Q: The target is SirA, a sporulation inhibitor of replication from a Mollicutes bacterium: MRVYYVFVVNDFFASFYNSKPSSLYKIFEQIYNLNKNDIVLGYRIFEQIAIPFNKTNVNEYIYNRHCMELSYSRNVNVHTIKNLYFDEISKLTVYNSHIKIKTNINYPTFIDSLRNFEKNIFVCDFINKDYFWLDKIKKETLV
The starting antibody Fv is: VH: DVQLQESGPSLVKPSQTLSLTCSVTGDSITRGSWSWIRKFPGNRLEYMGYVSERGRANYNPSLKSRISITRDTSKNQYYLDLNSVTTEDTATYYCANSARLYWGQGTLVTVSA VL: DIVLTQSPATLSVTPGNSVSLSCRASQSNIFGAHWYQQKSHESPRLLIKADNVRVSGIPSRFSGSGSGTDFTLSINSVETEDFGMYFCQQFDTVGFTFGGGTKLEIK

Predicted structure:
């Protein structure tokens, strides 16, 4: 089971880190690992780096891309794909600061769906220490 | 080609507000982030803040109580307002784009009685 | 509240020789270091971003290295056009900070 955290990096910081994603990953990893006493510090760092999601826009974007698929369902900010033919079970939750995708496969359908939503989408798997810019992942890698 | 040009007064009295304009040609200020940076006598640089692609301003905390960065997309301009200036605010003020690839020429602002 | 200390304050070099400019952060920071050049009568320009990534159009004689608290800008075979001020910069949790600069001058 993998958990992906999806962020939109503002154009300012993206211009500094676009060709060195490892440095950007370490910044997000620091925020992820902050203890509860440092929550205000975490928000201050995050606000400098990332753009918060408009939950209405993101939820509608995902819905419109998947609403005709039998494997798809939605509950407010939570989107689910349960595709028994391809053995995919994925849950996408929209937060203000990030999108969280929990999945049983390495590259879930929802990751591909987000490809054209925004520029500078950065994806982190903090458990496996994996990260990438979404627009730099090849289609063949996704399948 | 993208060009940035600072404009505003060269002399400001203490306690007044320093107001500068950056005029941008060759690109839209709705694309990318747009910054203000100043250089003090003695060659020390200070990053003041920026206005983001979505119009949100972000400030250096040392200036947060006194600084405002705004924009007018119809004029393709963005602005610096620095309140309650002192002689320590005497500096050359630069506007620059998000990647720092395009800088204005800088404008010297002297704060003096 | 990161302080960036650049050394030396002034570096005299004969064109054709190589130099290294040092930047030390007062505490470890994962944002990395960025390097700016300001020649006489010119606006500053970004040379190196994210420790070691050269900005497009910057000559290959410029390179960056380092991590943690210690960062270096190297210039191989200094040319007469390279003289001027060099600044390191970091983003931090409370804002942005520049080092005090190193003046590169002809020996």
């Amino acid at each position: 089971m993998r958990v992906y955290y999806v962020f939109v990096v503002n154009d300012f910081f993206a211009s500094f880190y676009n060709s060195k994603p490892s440095s950007l990953y370490k910044i997000f990893e620091q925020i992820y690992n902050l203890n509860k006493n440092d929550i205000v510090l975490g928000y201050r760092i995050f606000e400098q780096i990332a753009i918060p999601f408009n939950k209405t826009n993101v939820n509608e974007y995902i819905y419109n891309r998947h609403c005709m698929e039998l494997s798809y369902s939605r509950n407010v900010n939570v989107h689910t794909i349960k595709n028994l033919y391809f053995d995919e079970i994925s849950k996408l939750t929209v937060y203000n600061s990030h999108i969280k995708i929990k999945t049983n496969i390495n590259y879930p359908t929802f990751i591909d769906s987000l490809r054209n939503f925004e520029k500078n989408i950065f994806v982190c798997d903090f458990i496996n220490k994996d990260y990438f810019w979404l627009d730099k992942i090849k289609k063949e890698t996704l399948v | 080609d993208v060009q940035l040009q600072e404009s505003g007064p060269s002399l400001v009295k203490p306690s007044q507000t320093l107001s500068l304009t950056c005029s941008v040609t060759g690109d839209s200020i709705t694309r990318g982030s747009w910054s203000w940076i100043r250089k003090f006598p003695g060659n020390r640089l200070e990053y003041m803040g920026y206005v983001s692609e979505r119009g949100r301003a972000n400030y250096n905390p040392s200036l947060k109580s006194r600084i405002s960065i705004t924009r007018d997309t119809s004029k393709n301009q963005y602005y610096l307002d620095l309140n309650s200036v002192t002689t320590e605010d005497t500096a050359t003020y630069y506007c620059a784009n998000s990647a720092r690839l395009y800088w204005g020429q800088g404008t010297l602002v002297t704060v003096s009685a | 509240d990161i302080v960036l200390t650049q050394s030396p304050a002034t570096l005299s070099v004969t064109p054709g020789n190589s130099v290294s400019l040092s930047c030390r952060a007062s505490q470890s920071n994962i944002f990395g270091a960025h390097w700016y050049q300001q020649k006489s009568h010119e606006s500053p320009r970004l040379l190196i971003k994210a420790d070691n990534v050269r900005v497009s159009g910057i000559p290959s004689r410029f390179s960056g290295s380092g991590s943690g608290t210690d960062f270096t800008l190297s210039i191989n075979s200094v040319e007469t056009e390279d003289f001027g001020m060099y600044f390191c910069q970091q983003f931090d949790t409370v804002g942005f900070t520049f080092g005090g600069g190193t003046k590169l001058e002809i020996k």
Where do they meet?

A: Mostly on helices bearing target Phe12, Phe13, Phe16 and Tyr17, with Asp11, Lys20, Leu41, Ile45 and Gln48 nearby. HC and LC mark the antibody's heavy and light chains, each numbered sequentially; unmarked residues are the target's. All structures and outcomes here come from computation rather than measurement.

Q: Is HC Tyr50Ile/LC Thr93Val/LC Gly95Asn worse at binding than the parent sequence, the best design so far?

A: Yes, it is predicted to be worse, with no reliable pose. HC Tyr50 loses the ring that meets Phe12, and the contacts of LC Thr93 with Leu41, Ile45 and Gln48 may be disturbed. Any of the three replacements could be responsible.

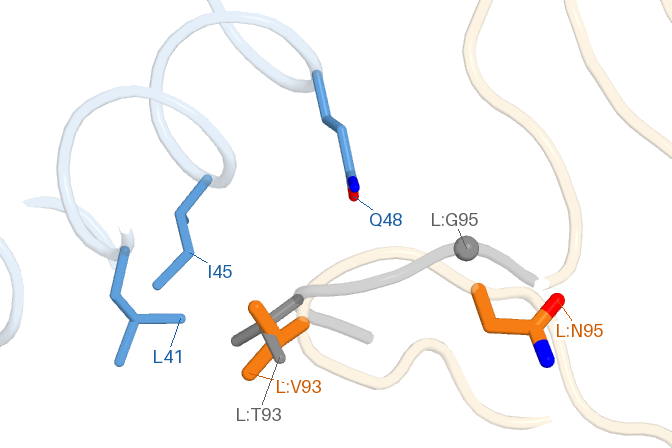
LC Thr93Val/LC Gly95Asn near Leu41, Ile45 and Gln48, with old side chains gray, new ones orange and target residues blue. In every panel, a dashed line is a polar contact in that particular model; the discussion ignores those that don't recur across predictions.

Q: Would dropping HC Asn58Thr/LC Phe31Gln mean missing a better binder?

A: No, predicted binding declines and the pose becomes uncertain. HC Asn58 only grazes Glu47, but LC Phe31 lies against Phe13, Ile27 and Ile49, a greasy patch that polar glutamine probably suits poorly.

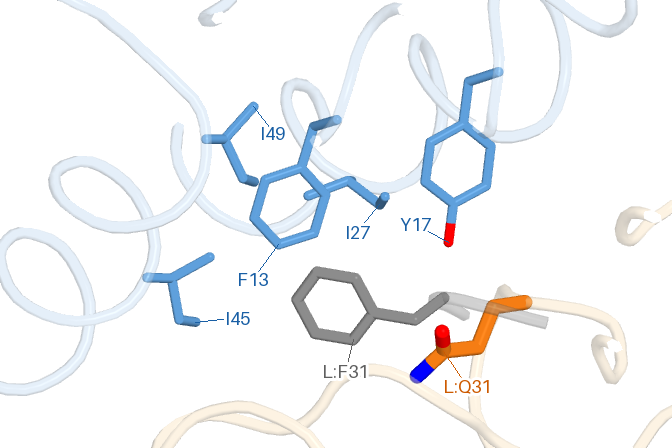
LC Phe31Gln overlaid on the parent pose, near Phe13, Ile27 and Ile49.

Q: Would HC Ser33Gly/LC Asp51Glu/LC Phe91Gln bind better or worse?

A: Worse, by prediction, and without a settled pose. The replacements remove side chains touching Phe12, including the LC Phe91 ring that also reaches Phe13 and Phe16, and lengthen the acid paired with Lys20.

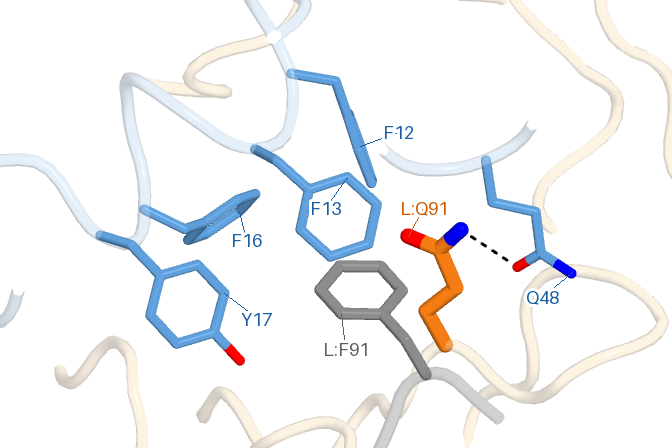
LC Phe91Gln beside Phe12, Phe13 and Phe16.

Q: Is HC Glu53Arg/HC Ala99Gly/LC Phe91Pro likely to be stickier?

A: No, it is expected to be less sticky, and its placement is unclear. HC Ala99 only brushes Ser15, but arginine reverses the charge paired with Lys119, and proline removes the LC Phe91 ring.

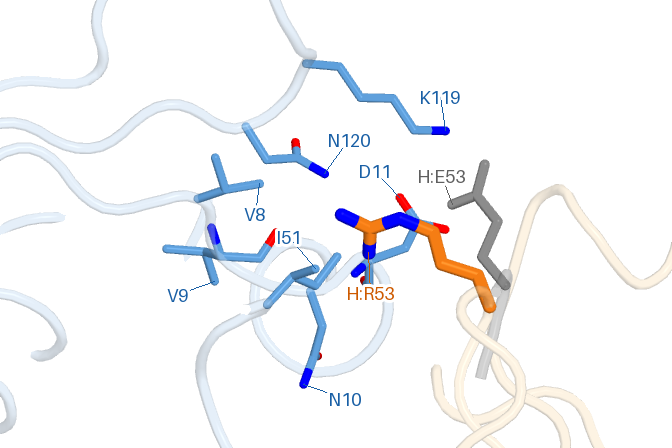
HC Glu53Arg overlaid on the parent pose, near Asp11 and Lys119.

Q: Is HC Glu53Asn/HC Ser98Val/LC Asp92Pro worse?

A: Yes, the prediction is worse, with no dependable pose. Asparagine cannot keep the Lys119 salt bridge, valine adds bulk beside Phe12, and proline may distort the backbone that hydrogen-bonds to Gln48.

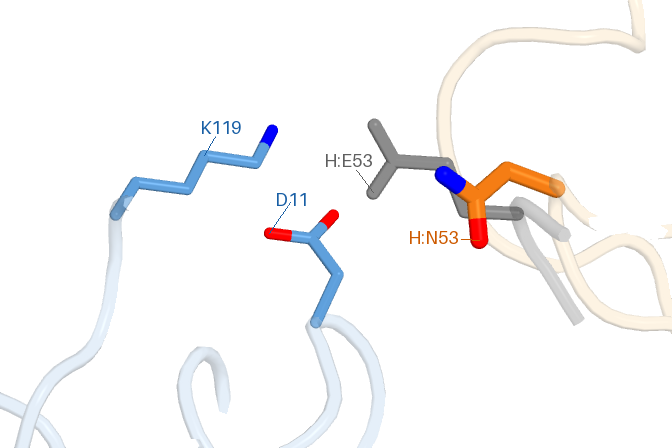
HC Glu53Asn overlaid on the parent pose, near Asp11 and Lys119.

Q: Would skipping LC Gly95Pro cost us a better binder?

A: No, modelled binding declines and no firm pose emerges. LC Gly95 has no steady target contact, so its flexibility perhaps lets CDR-L3 position the neighboring residues.

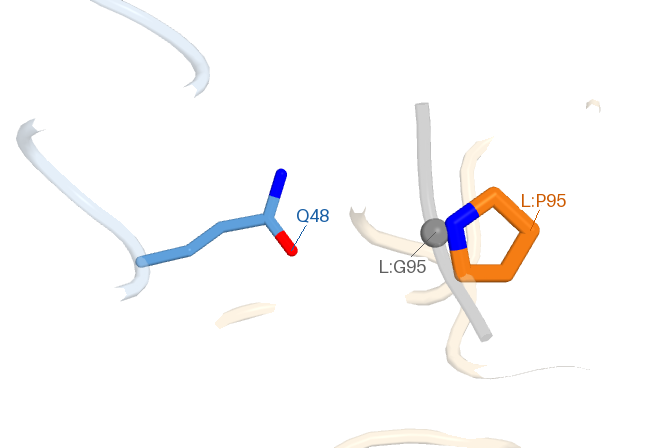
LC Gly95Pro overlaid on the parent pose, near Gln48.

Q: Does HC Tyr50Phe/LC Phe91Leu/LC Thr93Gly bind better or worse?

A: Worse in the prediction, with an unresolved pose. HC Tyr50 loses its hydroxyl, and LC Thr93 its side chain against Leu41 and Ile45. Leucine keeps LC position 91 hydrophobic but may cover the target's rings less well.

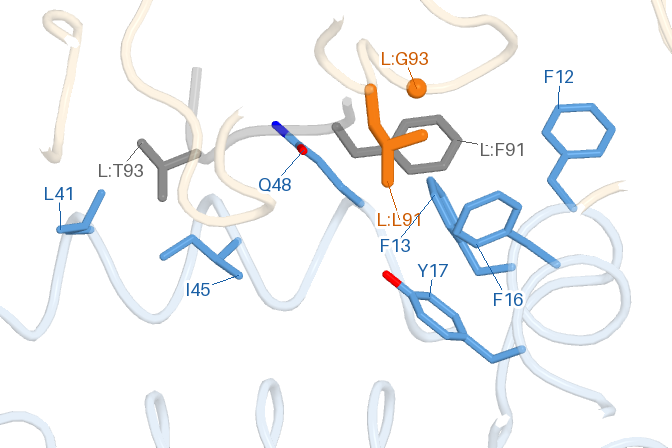
LC Phe91Leu/LC Thr93Gly near Phe12, Phe16, Leu41 and Ile45.

Q: Is HC Ala99Gly/HC Arg100Trp likely to be stickier?

A: Yes, it is predicted to be far stickier and becomes the parent sequence. In CDR-H3, HC Arg100 has no steady partner, whereas tryptophan rests against Phe12 and Phe16; HC Gly99 makes only glancing contact. Hydrogen bonds form from HC Ser98 to Asp11 and LC His34 to Tyr17, although HC Tyr47 and HC Ser98 leave Phe12 and LC Leu46 leaves Phe16. The broad indole plausibly drives the gain, but glycine may help.

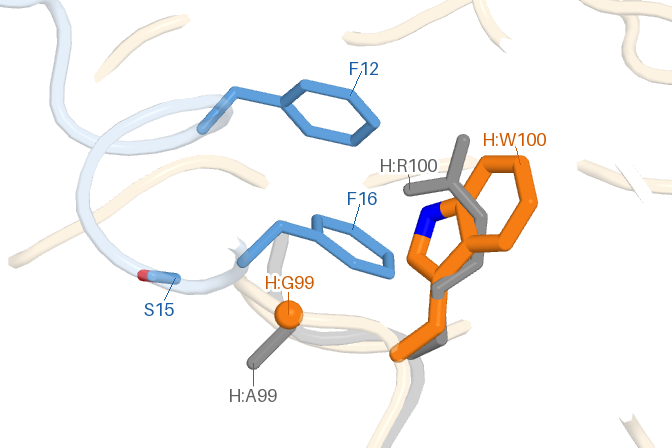
HC Ala99Gly/HC Arg100Trp beside Phe12, Ser15 and Phe16.

Q: Is HC Tyr50Asn/HC Arg54Tyr worse than this new parent?

A: Yes, far worse by prediction, with no trustworthy pose. CDR-H2 gives up both a ring against Phe12 and a salt bridge to Glu118, and either loss could matter.

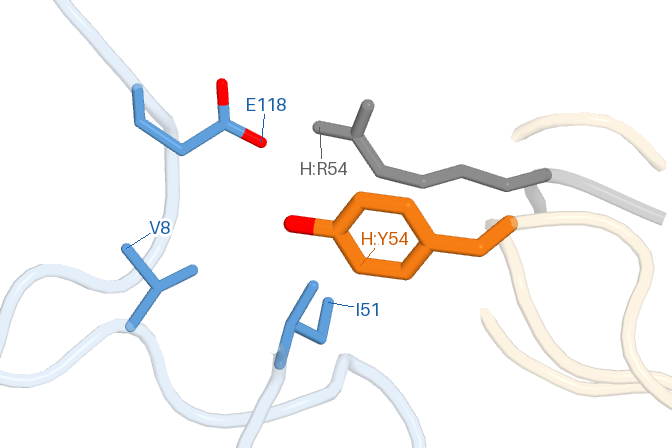
HC Arg54Tyr overlaid on the parent pose, near Ile51 and Glu118.

Q: Would dropping LC Phe96Leu mean missing a better binder?

A: No, predicted binding is about the same, so the parent stays. Leucine keeps the Phe12 contact but loses Phe13, while HC Glu53 pairs with Lys119 and LC Lys49 bonds to Asn18. A smaller hydrophobic group seems sufficient here.

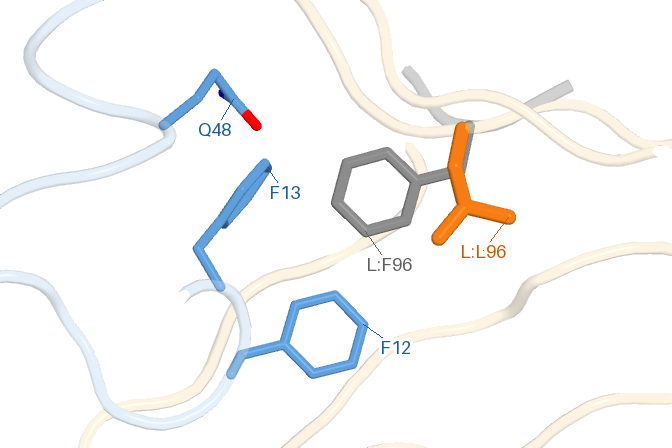
LC Phe96Leu beside Phe12 and Phe13.

Q: Would LC Phe91Val/LC Asp92Glu/LC Val94Ile bind better or worse?

A: Far worse, as modelled, with no clear pose. LC Asp92 and LC Val94 only skim Gln48 and Arg44, whereas LC Phe91 now touches Phe12, Phe13, Phe16 and Tyr17. Losing that ring is the likeliest cause.

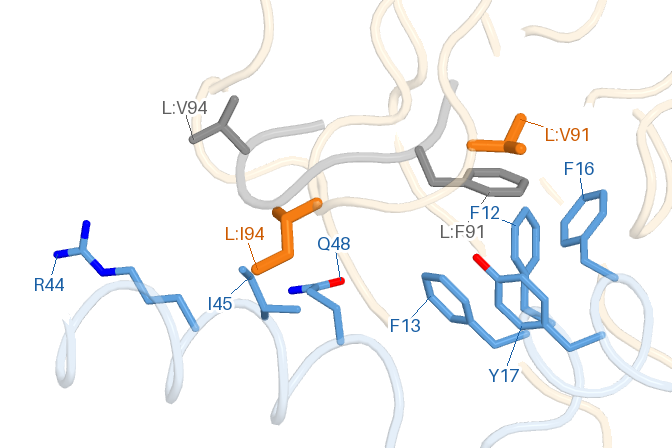
LC Phe91Val/LC Val94Ile near Phe12, Phe16, Tyr17 and Arg44.

Q: Is HC Ser98Asn/LC Asn52Asp/LC Thr93Tyr likely to be stickier?

A: Yes, it is expected to be stickier, and all three carry forward. HC Asn98 bonds to the backbone of Asp11 and Phe12, where serine bonds only to Asp11. LC Asp52 turns a hydrogen bond with Lys20 into a salt bridge. LC Tyr93 still covers Leu41 and Ile45 and regains a backbone bond to Gln48, while HC Gly99 gains one to Ser15. The credit cannot be divided.

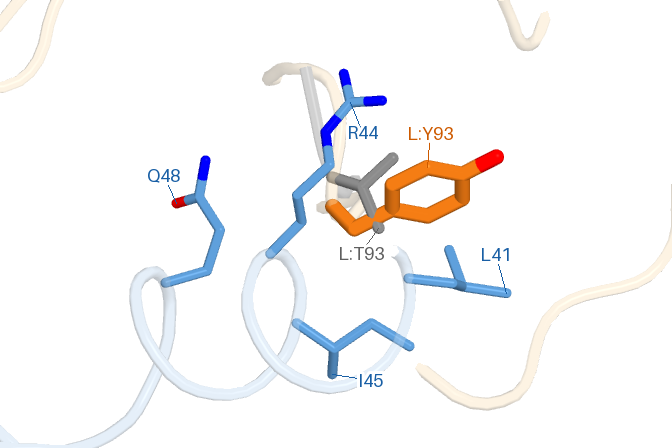
LC Thr93Tyr beside Leu41, Ile45 and Gln48.

Q: Is HC Tyr50Phe/LC Asp52Asn/LC Phe96Gln worse?

A: Yes, it is predicted to be far worse, without a credible pose. It removes the HC Tyr50 hydroxyl and one Lys20 salt bridge, and puts a polar amide by Phe12 and Phe13. Earlier parents tolerate LC Asn52, so the other two replacements are more suspect.

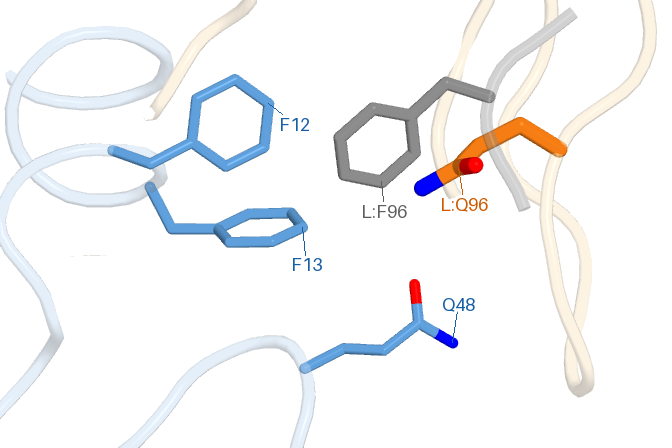
LC Phe96Gln near Phe12, Phe13 and Gln48.

Q: Would setting aside HC Glu53Arg/HC Asn98Ser lose a better binder?

A: No, computed binding falls sharply. Arginine replaces an acid close to Asp11 and forms salt bridges with Asp11 and Glu118. Yet both positions lose their bonds to the target backbone, and the HC Gly99 bond to Ser15 and LC His34 bond to Tyr17 disappear. The new charge pairs apparently cannot compensate.

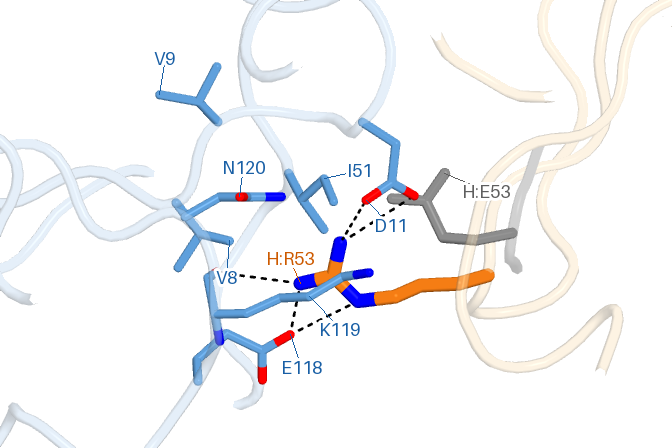
HC Glu53Arg near Asp11, Glu118 and Lys119.

Q: Would LC Asp92Ser bind better or worse?

A: Better, by prediction, making it the parent sequence. Aspartate hardly reaches Gln48, whereas the serine's backbone hydrogen-bonds to it, and LC Phe96 now touches it too. A small neutral residue may let CDR-L3 settle closer, although LC Ile30 leaves Ile27 and Gln30, and HC Asn98 loses its Phe12 bond.

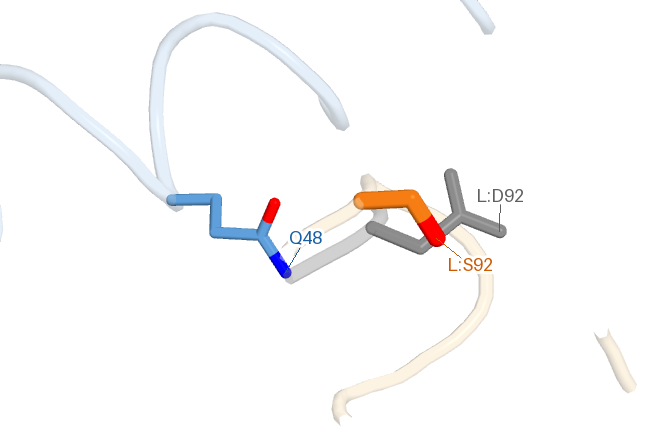
LC Asp92Ser beside Gln48.

Q: Is LC Asp52Arg likely to be stickier?

A: No, it is predicted to be far less sticky, with no stable placement. A positive charge replaces the acid paired with Lys20 and probably repels it.

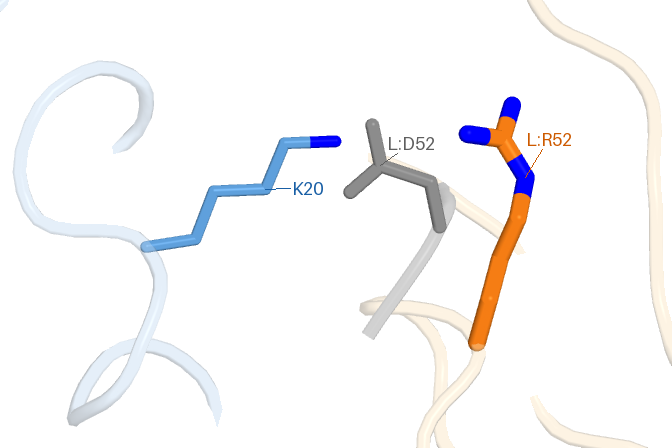
LC Asp52Arg near Lys20.

Q: Which design is best overall?

A: The one from round 15, carrying HC Ser98Asn/HC Ala99Gly/HC Arg100Trp/LC Asn52Asp/LC Asp92Ser/LC Thr93Tyr. It has a confidently modelled interface and far better predicted binding than the start: VH: DVQLQESGPSLVKPSQTLSLTCSVTGDSITRGSWSWIRKFPGNRLEYMGYVSERGRANYNPSLKSRISITRDTSKNQYYLDLNSVTTEDTATYYCANNGWLYWGQGTLVTVSA VL: DIVLTQSPATLSVTPGNSVSLSCRASQSNIFGAHWYQQKSHESPRLLIKADDVRVSGIPSRFSGSGSGTDFTLSINSVETEDFGMYFCQQFSYVGFTFGGGTKLEIK

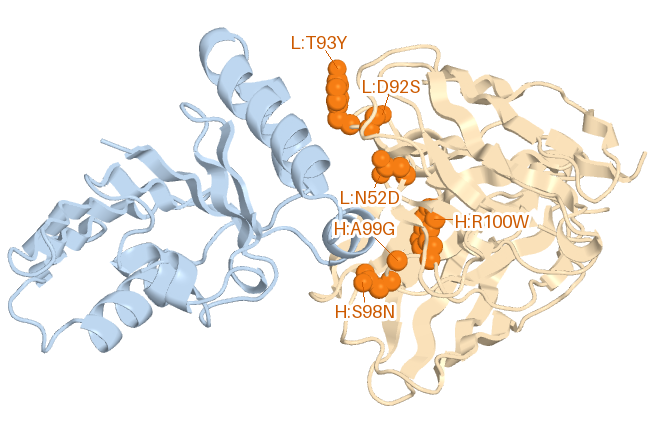
The final complex, with the target pale blue, the binder pale orange and changed side chains as orange spheres.

Q: What does this target want from a binder?

A: The predictions favor aromatic cover for Phe12, Phe13, Phe16 and Tyr17, supplied by HC Trp100, HC Tyr50, LC Phe31 and LC Phe91, with phenylalanine or leucine at LC position 96. They favor LC Asp51 and LC Asp52 around Lys20, HC Glu53 and HC Asn98 beside Asp11, LC Tyr93 over Leu41 and Ile45, and small, neutral LC Ser92 by Gln48.

They disfavor arginine facing Lys20 and proline at LC position 95, each tried alone. On weaker evidence from combined replacements, they also disfavor removing the LC Phe91 ring, putting polar residues against the aromatic patch, and trading the backbone bonds around Asp11 for salt bridges.